Target, DUF4429 domain-containing protein: MAELQLEGAELVLHLSGAEKAEAVHGDLRVPLSAVRGVEVLDDTHGWTGIGVGFKVGMRVPGVATVATVRGHGEKMFIAVHGDTPRGVRVRLADAPWDEWIVGCADPEAVAATLASAS

Starting minibinder: QLEGAEWWLDDIDPDDFNPEEILENAKAAKKYYPGYIDEYLEFLKKYLEFAEKKLKDPEYLKKLYKKLKKVLNQ

The predicted pose of the binder on its target:
Amino acid sequence: MAELQLEGAELVLHLSGAEKAEAVHGDLRVPLSAVRGVEVLDDTHGWTGIGVGFKVGMRVPGVATVATVRGHGEKMFIAVHGDTPRGVRVRLADAPWDEWIVGCADPEAVAATLASAS
Amino acid sequence: QLEGAEWWLDDIDPDDFNPEEILENAKAAKKYYPGYIDEYLEFLKKYLEFAEKKLKDPEYLKKLYKKLKKVLNQ
Repeated sequence: MAELQLEGAELVLHLSGAEKAEAVHGDLRVPLSAVRGVEVLDDTHGWTGIGVGFKVGMRVPGVATVATVRGHGEKMFIAVHGDTPRGVRVRLADAPWDEWIVGCADPEAVAATLASAS
Repeated sequence: QLEGAEWWLDDIDPDDFNPEEILENAKAAKKYYPGYIDEYLEFLKKYLEFAEKKLKDPEYLKKLYKKLKKVLNQ
């Protein structure tokens, strides 16, 4: 399962081996200073932005979406699973990513951790 | 776990191209999706065709593809 971690002055999105294969991508890293906001998402399955833009990765309906999505001058990464329908939206600036959408079991704890470290 | 999967390869960002990661991802695909190796190889072939258009280094990409086939077929 994808997991957000603080590593020094960086925010890292660690992907599982399966997710790396699905997305054709390794772990993602940004400076912590690039974080502009963290929002708890109660439902990640209805993400409509996936239908618009250029995508590299994989979706299994109702099970998982792991992909890079680019469009309208923005670039985002999505790592969500059906068994963790809640998650976080991490907004970024001055980085190669504009947003990360990450499913997680305790998104309030993740959001609190990021807020206190930023 | 891949039944009904939609694989997307609309376009690639050359800043995402990382041959060490691509080889690691192929090893992971062999481990986690052994029933889908031919499909994953075809996906990687298309991925490298996009990379060739943007990186302009076709001999390197041919060598990388041969390594990927070997990893996935072993």

All structures and outcomes here are computational predictions, and none has been checked by experiment.

## Variant 1: Y40F

Y40, in the binder's second helix, rests against target A21 and hydrogen-bonds to its backbone. Y40F removes the hydroxyl, and predicted binding is weaker, so the starting design remains the incumbent. F40 only grazes target A21 and V24, which suggests that the hydrogen bond holds the ring against the target's helix.

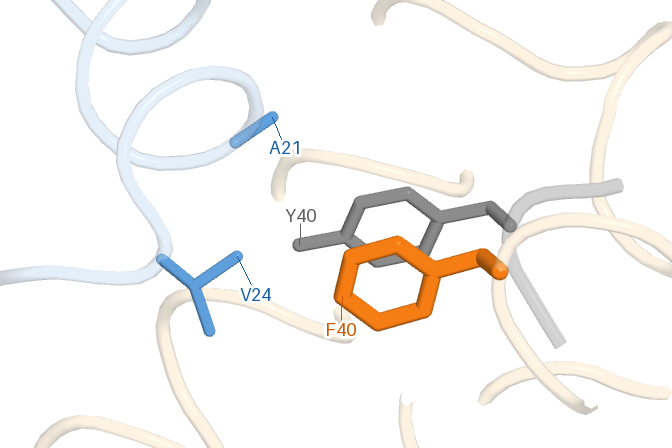
Y40F beside target A21 and V24, with the old side chain gray, the new one orange and target residues blue. In every panel, a dashed line is a polar contact in that particular model; the text counts only contacts that most of the models share.

## Variant 2: E3V

E3V replaces a loop glutamate near the binder's N-terminus that just brushes target V60. The variant has weaker predicted binding than the incumbent. V3 makes equally marginal contact with target V60, so the contacts do not explain the loss.

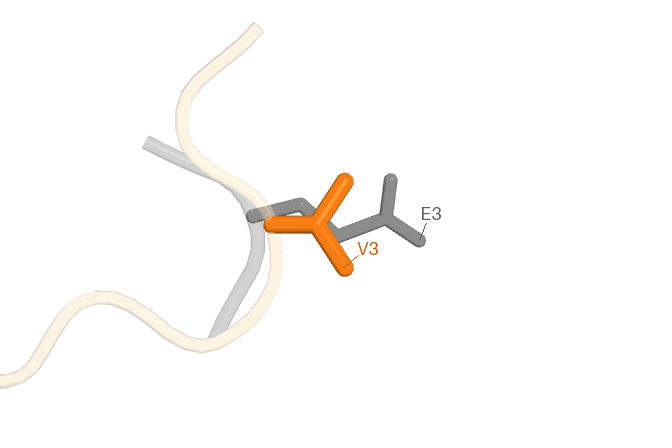
E3V, with no target residue near enough to be drawn.

## Variant 3: D13H

Binder loop residue D13 lies against target R70 and forms a salt bridge with target K75. With D13H, predicted binding weakens. H13 keeps the contact but loses the bridge, while binder D16 gains one to target R70. A mostly neutral histidine probably suits this basic patch less well than a carboxylate does.

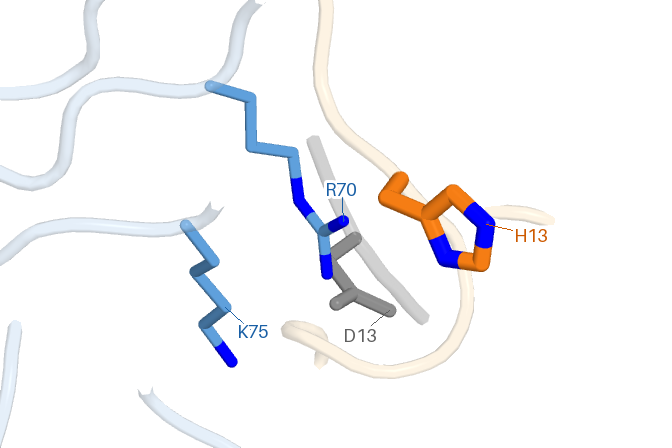
D13H with target R70 and K75.

## Variant 4: I12E

I12E puts a charge on a binder loop residue whose backbone hydrogen-bonds to target R70. Predicted binding is much weaker, and the variant cannot be placed reliably on the target. Glutamate could make the same backbone bond, so the likely problem is the side chain, which would bring a charge close to the nonpolar target residues V24 and V56.

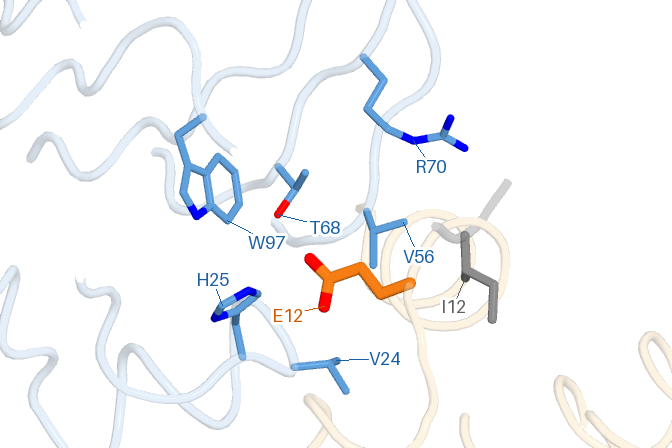
I12E laid onto the incumbent's pose, with target V24, H25, V56, T68, R70 and W97.

## Variant 5: L44A

L44, in the binder's second helix, makes only glancing contact with target V24. Shortening it with L44A weakens predicted binding. No dependable bound arrangement emerges, so new contacts cannot be read. The leucine may support the packing of the binder's helices as well as the edge of the interface.

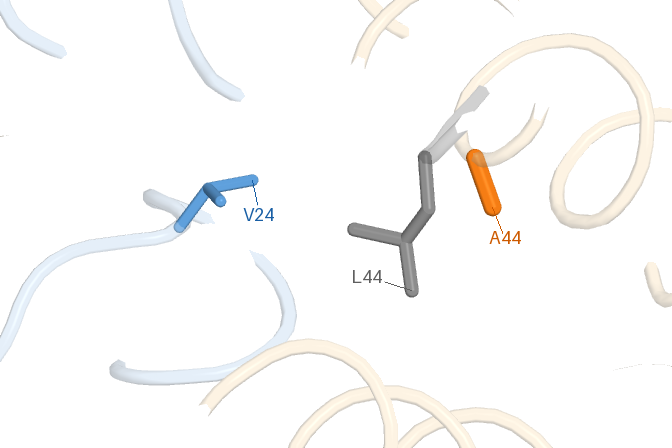
L44A near target V24.

## Variant 6: Y47I

Y47I replaces a tyrosine in the binder's second helix that spans target V24 and V56. Predicted binding comes out weaker. I47 reaches only V24 of the two, and binder I12 loses its backbone hydrogen bond to target R70. Although binder F43 now touches target V56, the shorter side chain seems to cover this nonpolar patch less well than the ring.

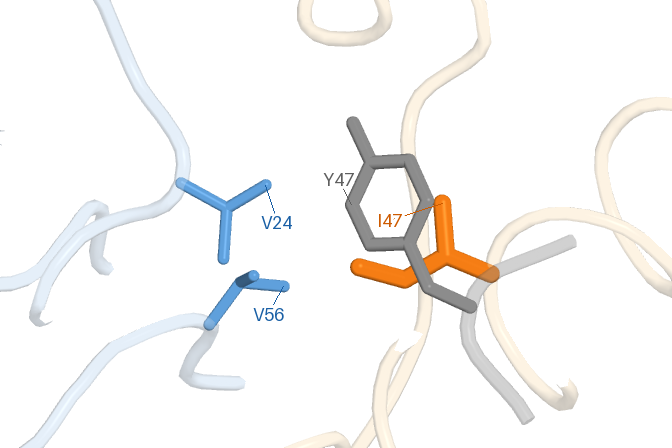
Y47I with target V24 and V56.

## Variant 7: A5I

A5 sits in the loop before the binder's strand and touches target M58. A5I leaves predicted binding about the same and is not carried forward. I5 contacts target M58 and V60, but binder L2 comes away from target M58, so the larger side chain may simply trade one nonpolar contact for another.

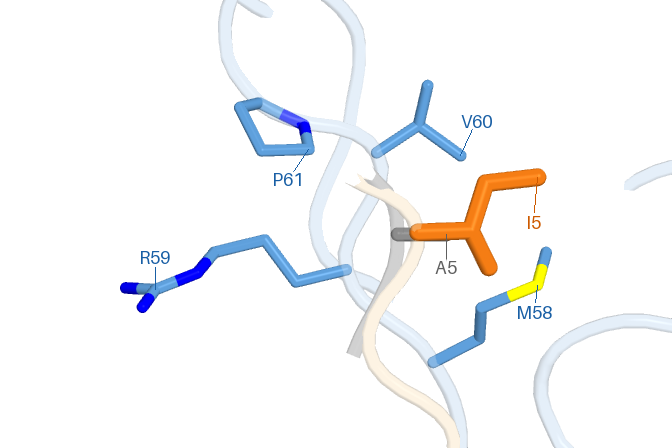
A5I alongside target M58, R59, V60 and P61.

## Variant 8: N25D

N25, in the binder's first helix, lies against target K20 and V24. N25D keeps the shape and adds a negative charge. The result is far weaker predicted binding, with no trustworthy model of the complex. Despite the nearby lysine, the cost of stripping water from a carboxylate beside target V24 probably dominates.

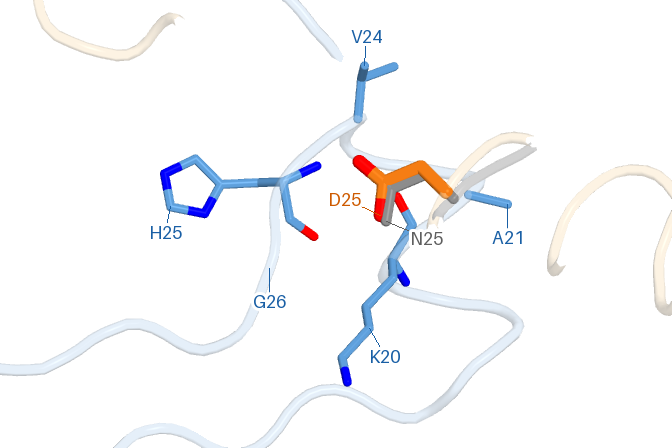
N25D with target K20, A21, V24, H25 and G26.

## Variant 9: I12G

I12G removes the side chain from the binder loop residue that bonds through its backbone to target R70. Predicted binding becomes much weaker, and the binder's placement is uncertain. Glycine may loosen the loop, but taken with I12E, the result points to a need for nonpolar bulk here.

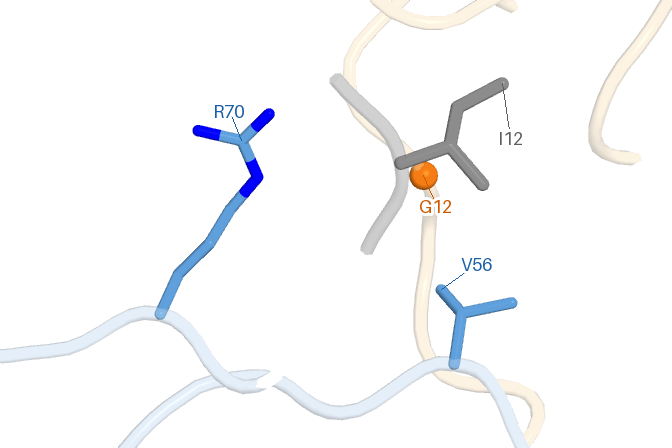
I12G with target V56 and R70.

## Variant 10: N25A

N25A trims the binder asparagine that meets target K20 and V24 to a methyl group. Predicted binding is stronger, and this variant becomes the incumbent.

A25 keeps the contact with target V24, and its neighbors join in: binder E21 meets target H25, binder I22 meets target V24, and binder E24 meets target K20. Farther away, binder W8 loses its packing against target I50, G57 and M58. A small, uncharged residue that favors helices probably lets the first helix settle more snugly on the target.

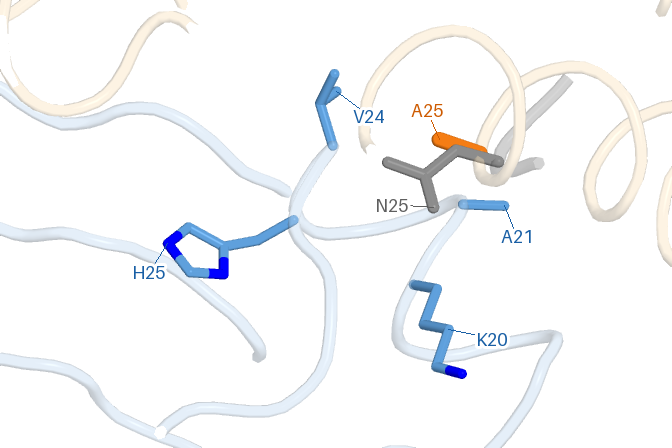
N25A with target K20, A21, V24 and H25.

## Variant 11: W7F and W8D

W7F and W8D change adjacent residues in the binder's strand. In the incumbent, W7 touches target M58, while W8 lies across target K55, R59, T65 and A67 and pairs its backbone with target G57. Together the mutations strengthen predicted binding, and both are carried forward with N25A.

F7 contacts target E22 and M58. D8 retains the backbone pairing and forms salt bridges with target K55 and R59, although binder D11 loses its bridge to target R70. An acid plausibly complements the basic face of the target strand, and a smaller ring may fit better on the opposite face. Neither mutation is tested alone, so the credit cannot be divided.

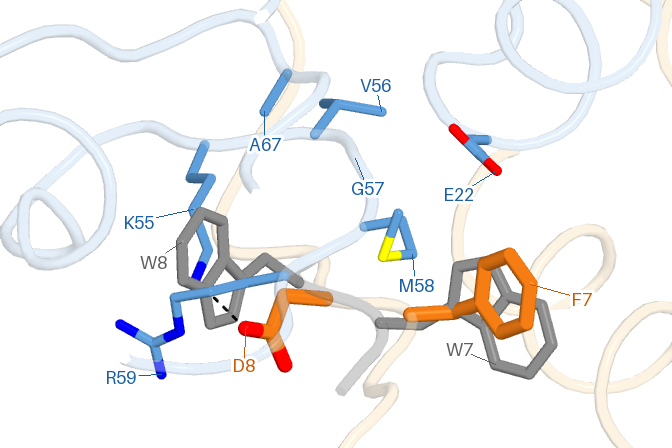
W7F and W8D with target E22, K55, V56, G57, M58, R59 and A67.

## Variant 12: L9V

L9V shortens the binder strand residue that rests on target V56. Predicted binding is much stronger, and the mutation joins the incumbent.

V9 still touches target V56, and the contacts change mainly toward the binder's N-terminus. Binder L2 gains target M58 and V60, while binder E6 meets target P61 and gives up a salt bridge with target R59. Valine is β-branched and favors extended backbones, so it may steady the strand that pairs with the target. The local contact alone does not account for so large a gain.

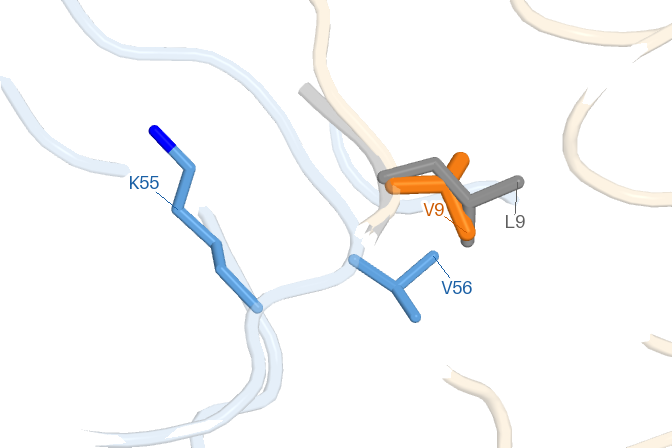
L9V beside target K55 and V56.

## Variant 13: A25I

A25I enlarges the alanine in the binder's first helix that sits on target V24. Against the incumbent, predicted binding is far weaker. I25 touches target V24 and H25, but binder E21 loses target H25 and binder F7 loses target E22. The branched side chain likely wedges the helix out of position. With N25D and N25A, this suggests a site where both small size and lack of charge matter.

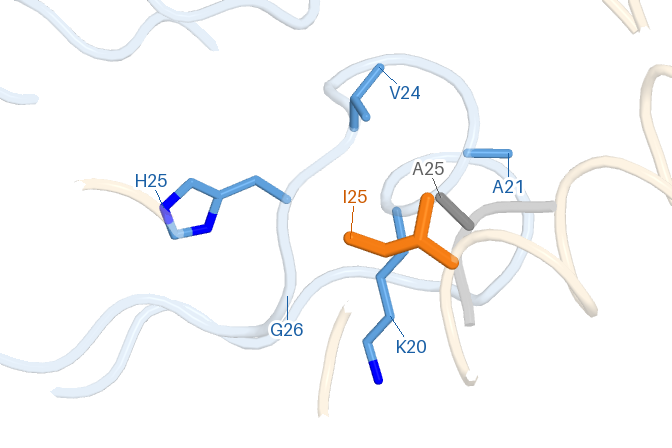
A25I with target K20, A21, V24, H25 and G26.

## Variant 14: D11L and L44A

This variant combines D11L in the loop after the binder's strand with L44A in its second helix. In the incumbent, D11 touches target F54 and again has a salt bridge to target R70, while L44 rests on target V24. The pair makes predicted binding much weaker.

L11 stays against target F54 without the bridge, and A44 has no consistent partner on the target. Binder D13 and D16 now pair with target R70, with D13 leaving target K75. Disturbed charge pairing and lost nonpolar contact may both contribute. L44A alone is unfavorable in the starting design, so the loss cannot be assigned simply to D11L.

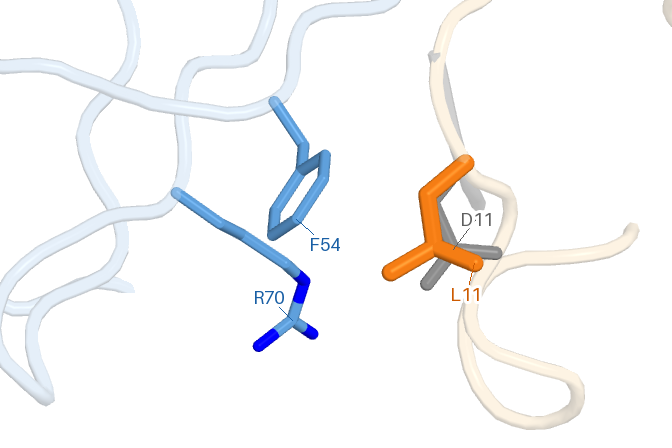
D11L with target F54 and R70.

## Variant 15: F7E

F7, in the binder's strand, lies against target E22 and M58. With F7E, predicted binding is far weaker, and the complex has no reliable predicted geometry. The likely reason is that the mutation takes a ring away from the target's methionine and sets a negative charge beside its glutamate.

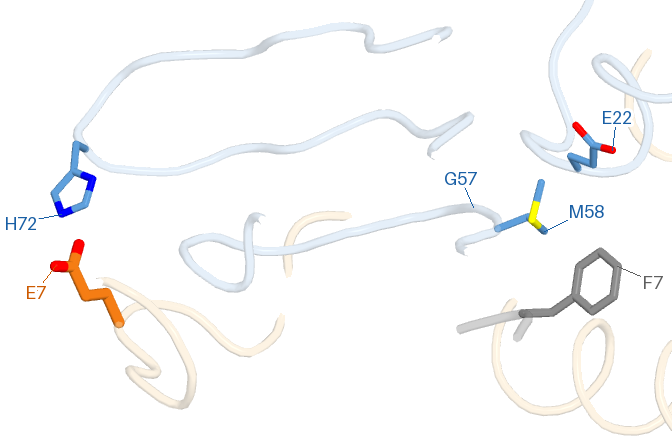
F7E laid onto the incumbent's pose, with target E22, G57, M58 and H72.

## Variant 16: A28Q

A28Q lengthens a residue in the binder's first helix that touches target G17. Predicted binding is essentially unchanged, and the incumbent stays. Q28 keeps the same contact, while binder E24 loses a salt bridge with target K20. The position probably has room for a longer side chain to point into solvent.

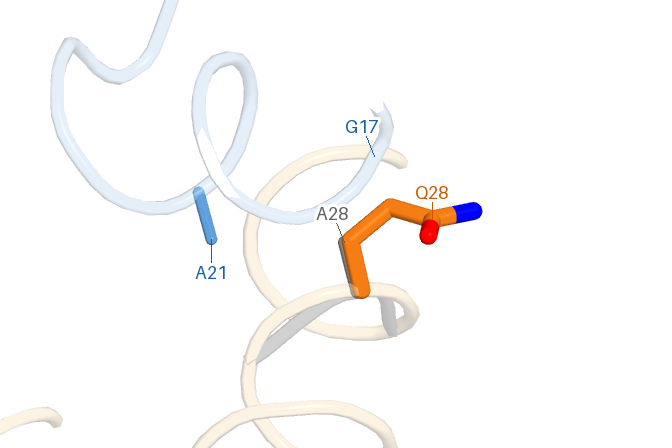
A28Q near target G17 and A21.

## Variant 17: L2H

L2, in the binder's N-terminal loop, contacts target M58 and V60. L2H makes no appreciable difference to predicted binding and is not kept. H2 retains those partners, reaches target A64 and H81, and hydrogen-bonds to the latter. Elsewhere, binder D11 loses its bridge to target R70 and binder F43 leaves target G57, which may offset the gains.

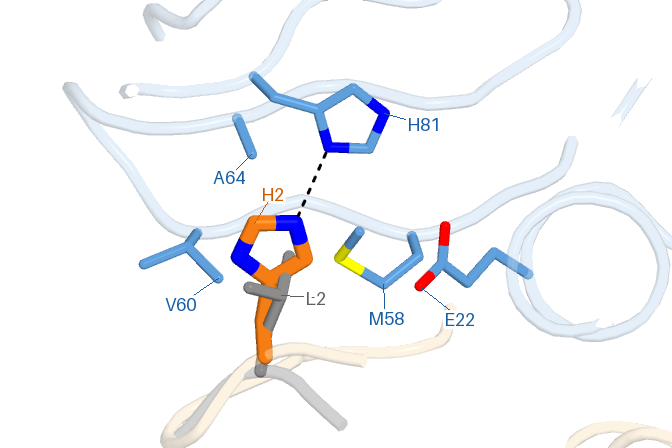
L2H with target E22, M58, V60, A64 and H81.

## Variant 18: F7K

F7K puts a positive charge in place of the binder ring that meets target E22 and M58. Predicted binding weakens greatly. K7 makes no lasting contact with the target, even with the oppositely charged E22, and binder L2 and A5 lose target V60 and M58, respectively. Since either charge fares badly, the site appears to depend on nonpolar packing.

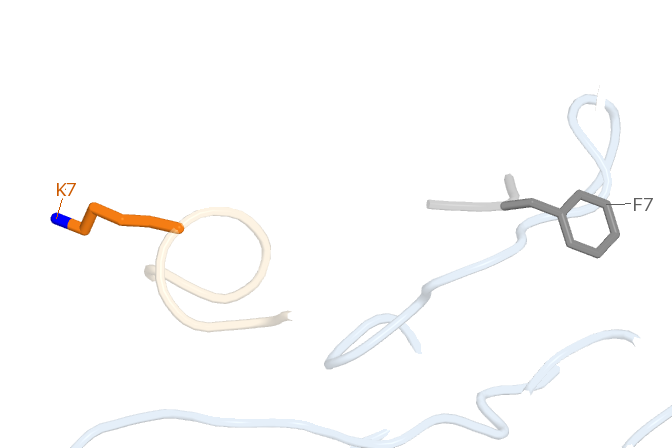
F7K with the incumbent laid onto the new pose, and no target residue near enough to be drawn.

## The resulting design

The best design carries W7F, W8D, L9V and N25A. Its predicted binding is much stronger than that of the starting design, and its interface is modelled with confidence.

Final sequence: QLEGAEFDVDDIDPDDFNPEEILEAAKAAKKYYPGYIDEYLEFLKKYLEFAEKKLKDPEYLKKLYKKLKKVLNQ

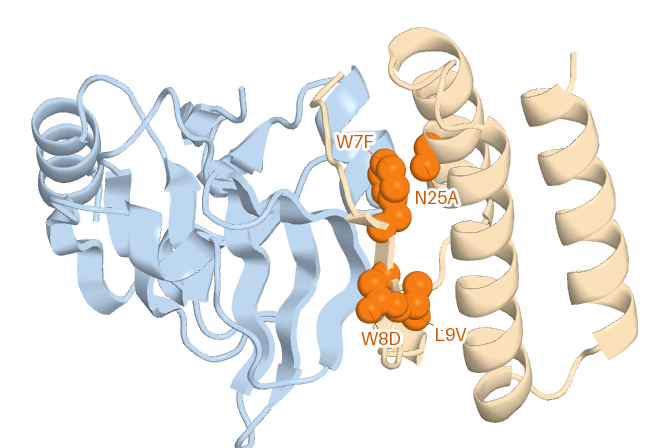
The whole final complex, with the target pale blue, the binder pale orange and the side chains that differ from the start as orange spheres.

## What this target wants

The predictions favor a short binder strand and adjoining loop that pair backbone to backbone with the target: binder E6, D8 and D10 with target R59, G57 and K55, respectively. Valine is strongly preferred to leucine at binder position 9, over target V56. Binder position 7 suits an aromatic ring against target M58 and E22. Aspartate at binder position 8 is favored together with F7, although its salt bridges do not persist in the final model.

In the following loop, the favored pattern is acidic side chains around a nonpolar one. Binder D11 pairs with target R70, binder D13 and D16 pair with target K75, and binder I12 rests on target V56.

The binder's helices surround target V24 with I22, A25, F43, L44 and Y47. Binder position 25 does best small and uncharged, position 44 with leucine's bulk, and position 47 with a ring that also reaches target V56. At binder position 40, the predictions favor tyrosine, whose hydroxyl bonds to the backbone of target A21.

The binder changes to avoid are a charge at 7, glutamate or glycine at 12, loss of the acid at 13, and an acid or a bulky branched residue at 25. Binder positions 2, 5 and 28 tolerate the mutations tried, but even added contacts there bring no clear gain in predicted binding.